Student: Which part of the target, 30S ribosomal protein S13 from Actinomycetota, does this 75-residue minibinder cover? The target chain reads: MADTNPQLNLTPEQRQAALAKAAEVRRARKEMLDAVAAGTLSLAEVFDRDDDVAKRTKVKRLLMALPGVGKVRCQSLMEVAGIPENRRVGGLGKNQKAQLLDLTA
The starting binder reads: SNLFKEYFVAELAEAKSVEEAYFIAEDFMEDAIVLLKLSELSEEEREEYEEMFRMLKRFKEELERRMAEEEAAAQ

Predicted starting complex, target first:
């Protein structure tokens, strides 16, 4: 039944738990991004969070949640701040965060 | 009983924009890759996740086209 290779395999039970956890994370991310879009959570506040929901969110997705920031403006902001396209919030440097806050003020 | 698909359909139903749907598809593609690499799957289960990945990829590409068309129309 649980004929698993610890290096390679999730059991069916572990797989379902991982799916449920991923769903919880996606729900929390949507709540965070909805708050950003509504103006009730600032970019600075997201940058100050230490939780995995905030840290694992792609910078592109966070910026595009801001009012008036679509794909073109998002690309421009990230180019100016020297941020690679697939960078996640938790991987931003202090200067990159400061630049994004200045550019979106 | 495909829980992965149930979560995808439920989350997609709440998307408010093409951009949000695109990011949902991206998230589920990443999850499918992880499940294919780390889960003990029967041949049938593996084929199911591989088919879901291919569907998500086509869907994401379609959404990219829609975003480009909307951007062009706004100019």
């Amino acid at each position: 039944m649980a004929d698993t290779n610890p290096q390679l395999n999730l059991t069916p039970e572990q797989r379902q738990a991982a799916l449920a956890k991923a769903a919880e994370v996606r729900r929390a991310r949507k709540e965070m991004l909805d708050a950003v879009a509504a103006g009730t959570l600032s970019l600075a506040e997201v940058f100050d969070r230490d939780d995995d929901v905030a840290k694992r969110t792609k910078v592109k997705r966070l910026l595009m949640a801001l009012p008036g920031v679509g794909k073109v403006r998002c690309q421009s902001l990230m180019e100016v701040a020297g941020i690679p396209e697939n960078r996640r919030v938790g991987g931003l440097g202090k200067n990159q965060k400061a630049q994004l806050l200045d550019l979106t003020a | 009983s495909n829980l992965f698909k149930e979560y995808f359909v439920a989350e997609l139903a709440e998307a408010k924009s093409v951009e949000e749907a695109y990011f949902i598809a991206e998230d589920f593609m990443e999850d499918a890759i992880v499940l294919l690499k780390l889960s003990e799957l029967s041949e049938e289960e593996r084929e199911e996740y591989e088919e879901m990945f291919r569907m998500l990829k086509r869907f994401k590409e379609e959404l990219e086209r829609r975003m480009a068309e909307e951007e062009a129309a706004a100019q």

Tutor: It covers a largely basic surface with greasy patches. One part is the loop from Met1 to Thr11. Next to it, helical residues run from Pro12 to Asp34, with Leu19 and Ala23 offering grease and Arg15, Arg26 and Lys30 offering positive charge. The rest is Lys58 to Val72, including Lys60, Arg61 and Met64. On the binder, Leu3, Phe4 and Tyr7 pack on Leu19, Phe23 packs on Lys60, Arg61 and Met64, and several acids pair with the basic residues. The binder's loop at Leu38 to Leu41 meets the target's Asn9, Leu10 and Arg15. All of this is modelled: the structures and every change in binding are computed, and nothing here was measured.

Student: Let's start in that loop. Ser39 only grazes the target's Asn9, Leu10 and Arg15. What does S39N do?

Tutor: This variant ranks worse than the starting design, which stays the working design. Asn39 has no steady contact with the target, and the neighbouring Leu38 and Glu40 lose their backbone hydrogen bonds with Leu10. A likely reason is that the bulkier polar side chain fits less well in this tight loop.

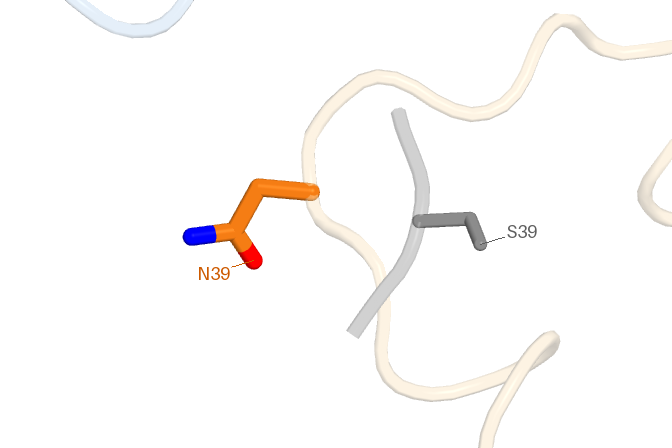
S39N, with the old side chain in gray and the new one in orange; no residue of the target, colored blue, is close enough to be drawn. In every panel, a dashed line is a polar contact in that particular model; the discussion ignores those that don't recur across predictions.

Student: And a variant with two mutations, E11P/S39R? Glu11 sits in the binder's first helix and pairs with the target's Arg26.

Tutor: Predicted affinity is far lower, so the working design is unchanged. Pro11 loses both the packing and the salt bridge with Arg26, while Arg39 merely grazes Gln7. Phe4 also loses its packing on Leu19, and the loop's backbone bonds with Leu10 go again. Proline is a poor fit inside a helix, which may account for part of the damage, but the two mutations came together and can't be separated.

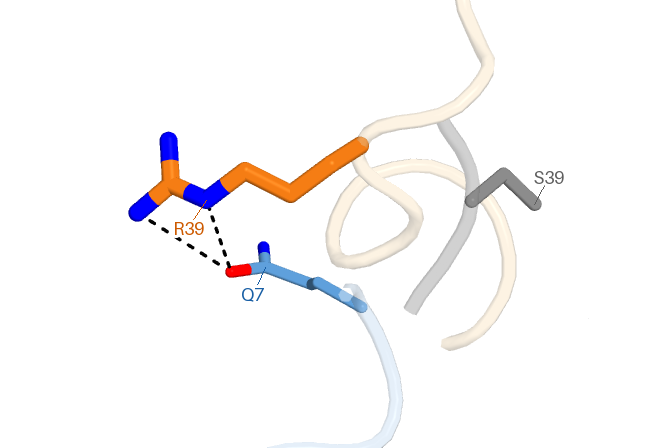
S39R, with the target's Gln7 drawn.

Student: Next is F23W/L38V. Phe23, in the second helix, lies over the target's Lys60, Arg61 and Met64, and Leu38 packs on Leu10.

Tutor: Binding is predicted to stay about the same, and the working design is kept. Trp23 still packs on Lys60 and Arg61 but loses Met64. Val38 keeps Leu10 and adds Leu8, along with a backbone bond to Asn9. Both swaps keep a greasy side chain in place, which probably explains the small effect.

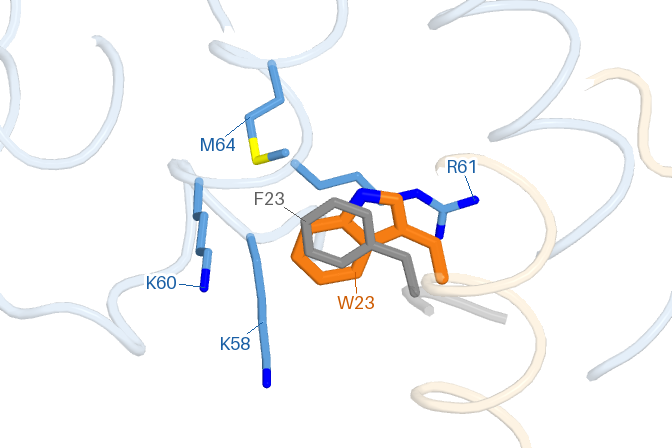
F23W, beside the target's Lys58, Lys60, Arg61 and Met64.

Student: What about F28W/L38K? Phe28 is in the second helix, packed on the target's Arg26.

Tutor: The pair is predicted to impair binding, so it isn't carried forward. Trp28 hardly touches Arg26, whereas Lys38 still packs on Leu10 and holds it through the backbone. Elsewhere, Leu35 loses Arg15 and Glu40 loses its backbone bond with Leu10. The larger ring may simply fit less well against Arg26, though this variant alone can't say which mutation is to blame.

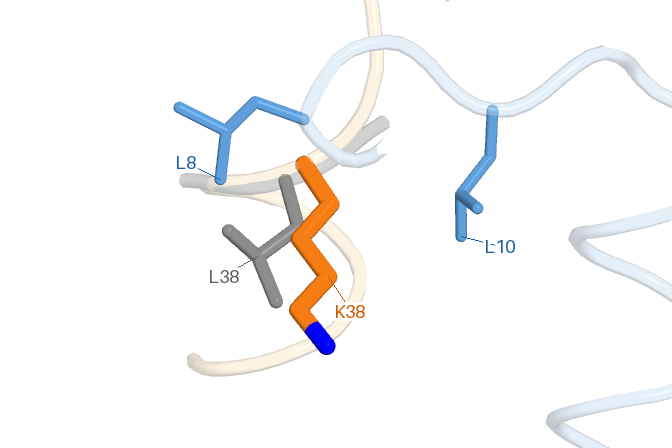
L38K, near the target's Leu8 and Leu10.

Student: Now E19N. Glu19 is near the start of the second helix and packs on the target's Met64.

Tutor: This one ranks better and becomes the working design. Asn19 makes a hydrogen bond to the backbone of Met64, where Glu19 had only packed. Lys16 also gains a salt bridge with Asp34, and Leu38 now reaches Leu8 and Arg15, although Phe4 loses Leu19. It seems that a short, neutral, polar side chain suits this stretch of backbone better than a charged one.

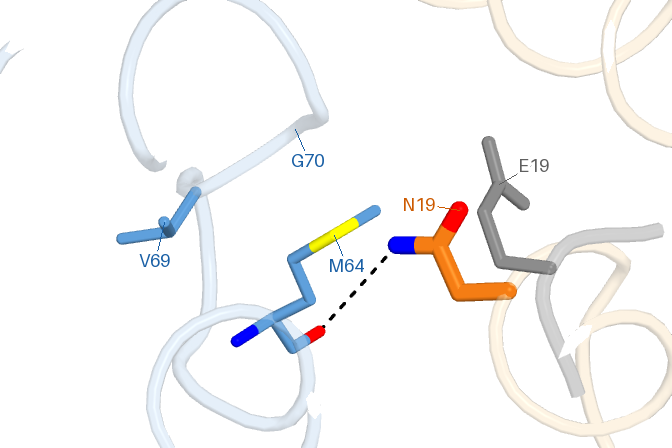
E19N, with the target's Met64, Val69 and Gly70.

Student: With Asn19 in place, how does K16E/D27E fare? Lys16 now pairs with the target's Asp34 but sits close to Lys30, and Asp27 pairs with Arg26.

Tutor: Predicted affinity decreases, and the working design stays as it was. Glu16 has no steady contact, so the bridge to Asp34 is gone. Glu27 does well by its contacts, packing on Arg26 and bridging Arg29 and Arg61. Reversing the charge opposite Asp34 is a plausible cause of the loss, but the two mutations weren't tested apart.

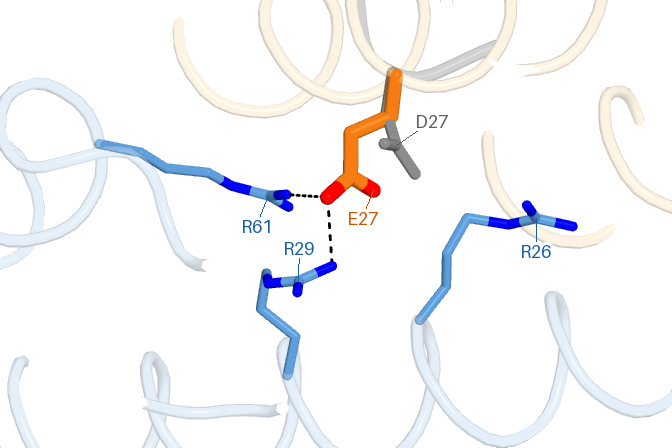
D27E, with the target's Arg26, Arg29 and Arg61.

Student: Then E45S, in the third helix, where Glu45 forms a salt bridge with the target's Arg15?

Tutor: That is predicted to diminish binding strongly, so Glu45 is kept. Ser45 has no steady contact with the target. Leu41 picks up some packing on Arg15, but Leu38 loses Leu8. The simplest inference is that Arg15 needs a negative partner, and serine carries no charge.

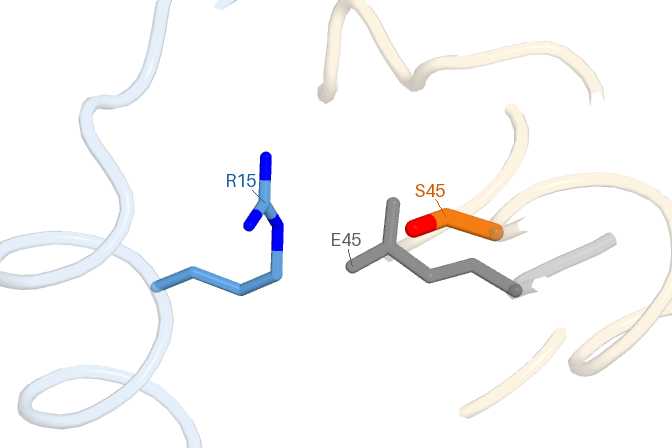
E45S, with the target's Arg15.

Student: Leu41, at the end of the loop, brushes against that same Arg15. Would L41D give it another acid?

Tutor: Not according to the model: the variant ranks far worse and is dropped. Asp41 grazes Asn9 instead of pairing with Arg15. Phe4 regains Leu19, but Leu38 loses its packing on both Leu8 and Arg15. Putting a charge where a greasy side chain sat probably costs more here than any attraction returns.

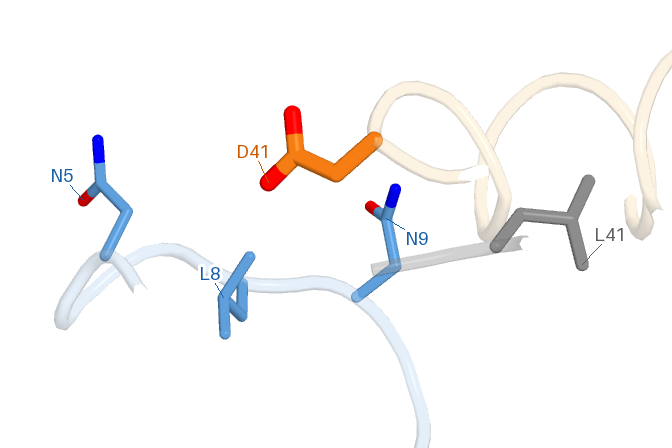
L41D, with the target's Asn5, Leu8 and Asn9.

Student: What happens with V34A/E64A? Val34, late in the second helix, has no steady contact, and Glu64, in the third, just reaches the target's Lys71.

Tutor: Binding is predicted to be much weaker, and the working design stands. Ala64 gives up the touch on Lys71, and Ala34 still has no steady contact. More is lost at a distance: Glu14's backbone bond to Lys30, Lys16's bridge to Asp34 and Leu38's packing on Leu8. The direct contacts don't explain so large a drop, and the two mutations can't be told apart.

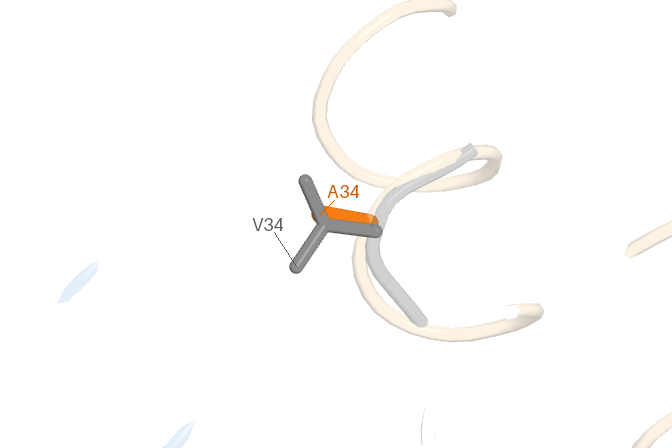
V34A, with no target residue close enough to be drawn.

Student: V18T is next. Val18, at the start of the second helix, has no steady contact with the target either.

Tutor: Predicted affinity is higher, and Thr18 joins Asn19 in the working design. Thr18 doesn't touch the target itself. Beside it, Asn19 gains a hydrogen bond to the backbone of Val69, and Leu38 regains backbone bonds with Asn9 and Leu10, while Ser39 loses its bonds with Leu8. Any benefit must be indirect, and the contacts don't show how it arises.

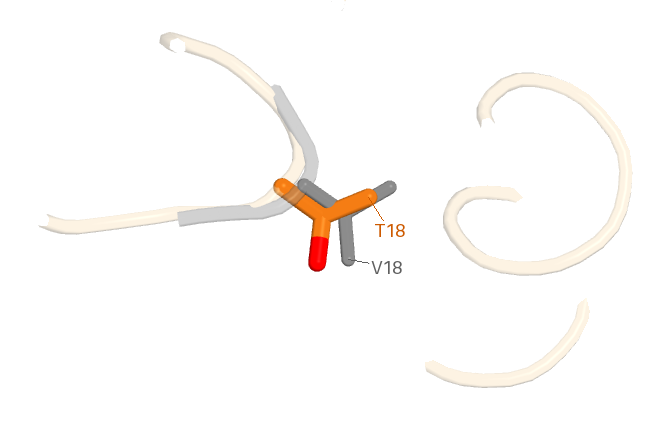
V18T, with no target residue close enough to be drawn.

Student: Back to Glu45 and its bridge to the target's Arg15. What does E45G do?

Tutor: It ranks worse, so Glu45 stays. Gly45 has no steady contact with the target, and Asn19 loses both its packing on Met64 and its bond to Val69. Serine failed here too, which fits the idea that this position needs its negative charge. Glycine also tends to loosen a helix.

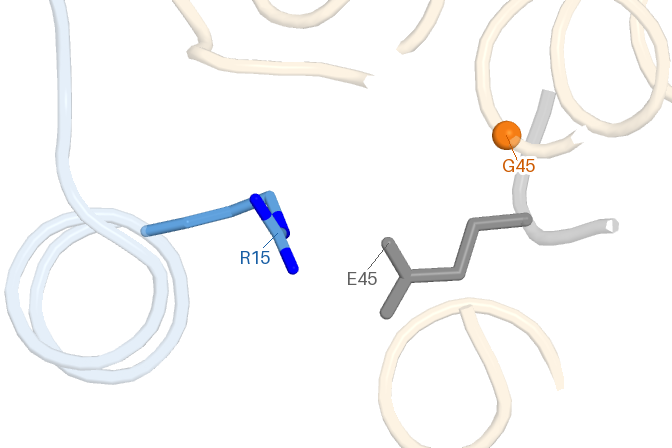
E45G, with the target's Arg15.

Student: And A15Y/F28L? Ala15 grazes the target's Lys30, and Phe28 packs on Arg26.

Tutor: The variant is predicted to impair binding severely, and it is set aside. Tyr15 has no steady contact, and Leu28 barely meets Arg26. Leu3 loses Leu19, Tyr7 loses Ala23, and Glu14 loses its backbone bond to Lys30. Leucine lacks the flat aromatic ring that can lie against an arginine, which may matter, but Tyr15 could be just as responsible.

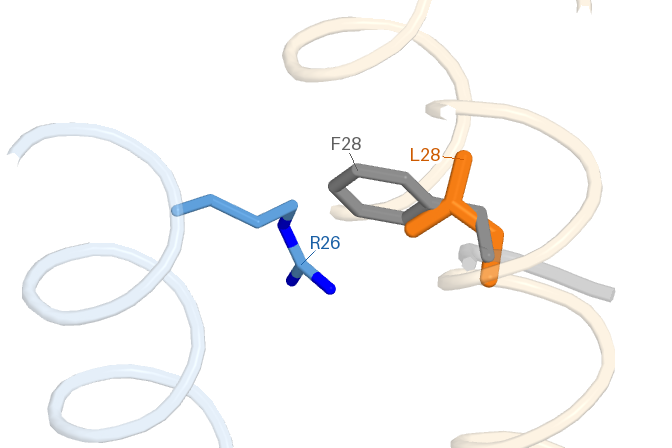
F28L, with the target's Arg26.

Student: Phe23 tolerated tryptophan, at least alongside L38V. How about F23M?

Tutor: Predicted affinity falls sharply, and Phe23 is kept. Met23 still packs on Lys60 and Arg61 but loses Met64, just as Trp23 did. What sets it apart is the missing aromatic ring, so the ring may be what this basic patch favors. The binder's loop also loses its backbone bonds with Asn9 and Leu10.

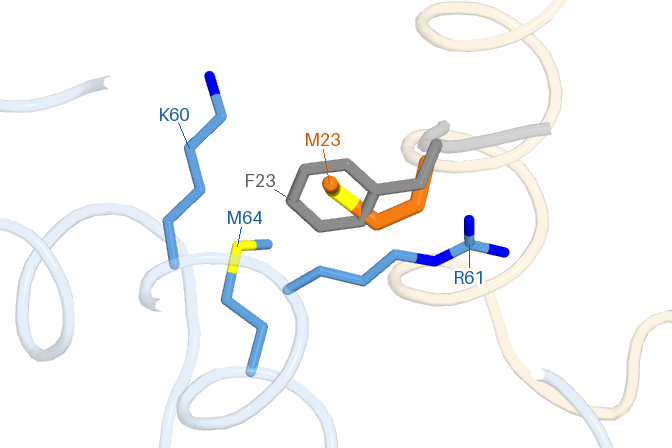
F23M, with the target's Lys60, Arg61 and Met64.

Student: L38K came earlier with F28W. What does it do alone, now that Leu38 packs on the target's Leu8?

Tutor: It makes little difference to predicted binding, so the working design keeps Leu38. Lys38 gives up the packing on Leu8 but holds the backbone bonds with Asn9 and Leu10. Those bonds don't depend on the side chain's character, which may be why the swap is tolerated. It also hints that F28W caused the earlier loss, though the background has changed since.

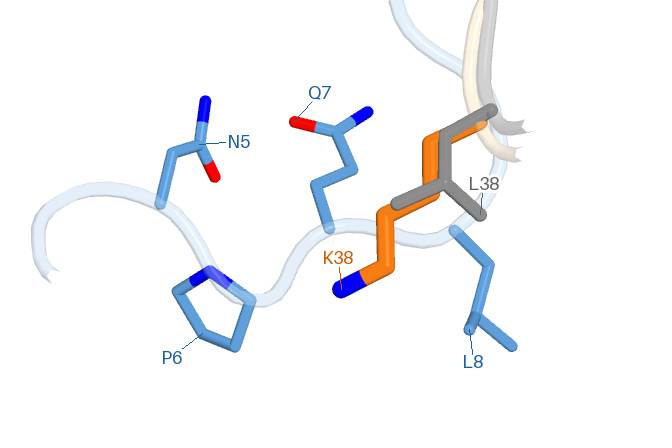
L38K, with the target's Asn5, Pro6, Gln7 and Leu8.

Student: Now E40Q/E64D. Glu40 lies in the loop against the target's Asn9, Leu10 and Thr11, and Glu64 now forms a salt bridge with Lys71.

Tutor: The pair is predicted to improve binding, and both mutations enter the working design. Gln40 gives up the packing and its backbone bonds to Leu10 and Arg15, but gains a hydrogen bond to Asn9. Asp64 keeps the bridge to Lys71. Asp31 also gains a bond to the backbone of Met1. A neutral amide may suit polar Asn9 well, but the credit can't be divided between the two.

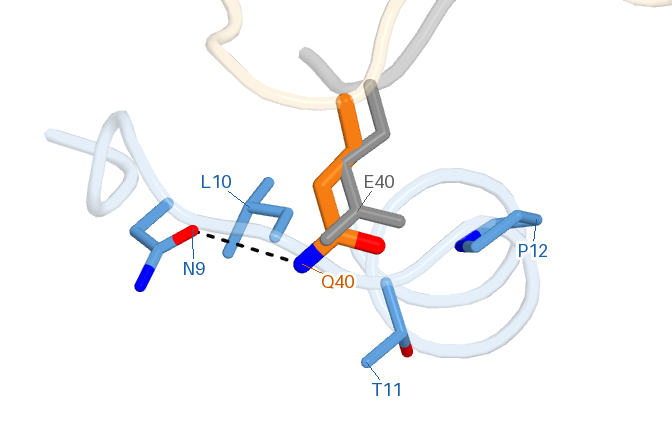
E40Q, with the target's Asn9, Leu10, Thr11 and Pro12.

Student: What about M67L in the third helix, where Met67 just brushes the target's Met64?

Tutor: It ranks worse, and Met67 stays. Leu67 loses that light touch, and Asn19 loses its bonds to the backbones of Met64 and Val69. Leucine is just as greasy, so the difference probably lies in its shape, with methionine being longer and more flexible.

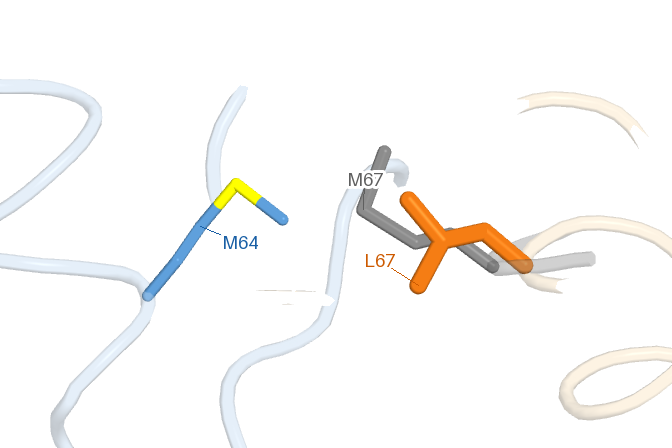
M67L, with the target's Met64.

Student: One residue along, Ala68 has no steady contact. Does A68L help fill the space?

Tutor: Predicted binding hardly moves, so Ala68 is kept. Leu68 packs on Lys71, and Met67 settles on Met64. Against that, Asp31 loses its contacts with Met1 and Ala2. The gains and losses may roughly cancel.

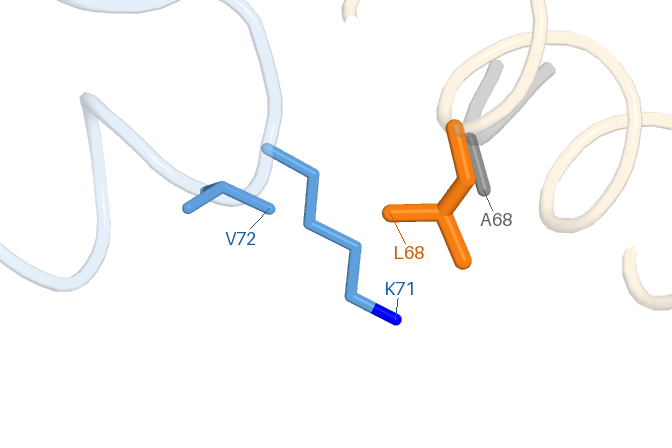
A68L, with the target's Lys71 and Val72.

Student: Could N19E, which restores the original glutamate, work in this newer background?

Tutor: No, predicted affinity is much lower, and Asn19 remains. Glu19 still packs on Met64 but loses the hydrogen bonds to the backbones of Met64 and Val69. New salt bridges from Glu11 to Arg26 and from Glu30 to Arg88 don't make up for it. This agrees with the earlier gain from E19N: the neutral amide appears to suit this spot better than the acid.

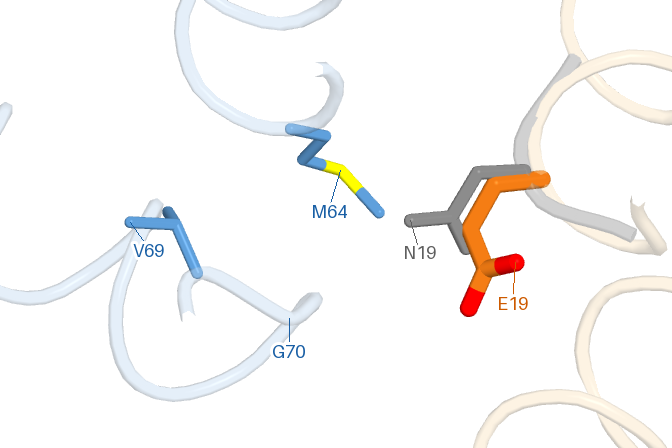
N19E, with the target's Met64, Val69 and Gly70.

Student: And F4M, in the first helix, where Phe4 now only grazes the target's Leu19?

Tutor: It is predicted to diminish binding, so Phe4 stays. Met4 grazes Leu19 in the same way, and Glu11 and Asp27 even gain salt bridges with Arg26 and Arg61. Asp27 loses its own bridge to Arg26, and Asp31 its bond to Met1. The contacts don't clearly explain the result.

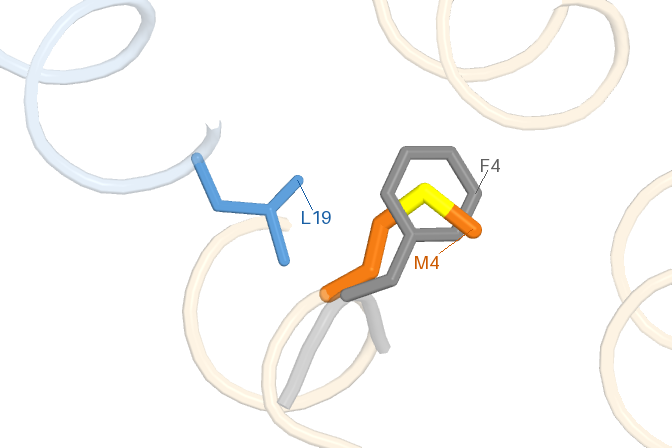
F4M, with the target's Leu19.

Student: So where does the working design end up?

Tutor: The best design carries E19N, V18T, E40Q and E64D, and it ranks far better than the start. Its sequence is: SNLFKEYFVAELAEAKSTNEAYFIAEDFMEDAIVLLKLSQLSEEEREEYEEMFRMLKRFKEELDRRMAEEEAAAQ

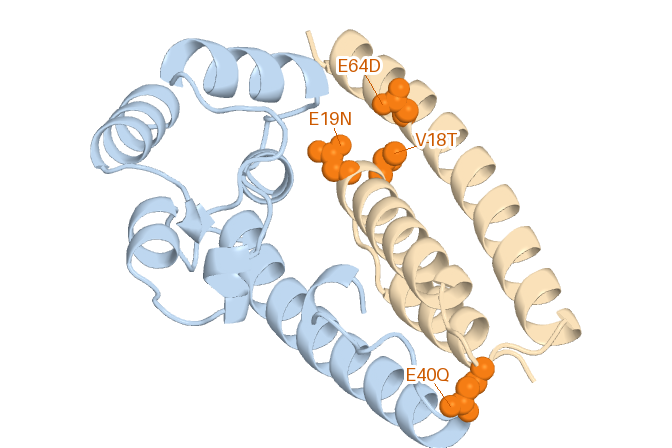
The whole final complex, with the target in pale blue, the binder in pale orange and the side chains that differ from the start as orange spheres.

Student: What does this target want from a binder, then?

Tutor: The predictions favor matching its basic surface with acids while keeping grease and neutral polar groups where they belong. Glu45 is the clearest case, since both uncharged replacements opposite Arg15 rank worse. Acids at 26, 27, 31 and 64 also face basic residues, though no variant tests them alone. Position 19 calls for a neutral amide that can bond to the backbone of Met64 and Val69, and asparagine beats glutamate there in both directions.

Position 23 seems to want an aromatic side chain over Lys60 and Arg61. Phe28 may need to stay as it is, but both of its replacements came with other mutations. In the loop, Leu41 should stay greasy and Ser39 small, while position 38 is forgiving as long as its backbone bonds hold. Gln40 and Thr18 belong to the best design, the first without separate proof and the second without a visible reason.

As for what to avoid, the predictions speak against an acid at 41 and against losing the charge at 45. They also advise caution with proline in the first helix and with reversing Lys16 near Asp34, as both appeared only in pairs. Even a mutation that adds salt bridges can rank worse, so contacts are a guide to binding rather than a tally of it.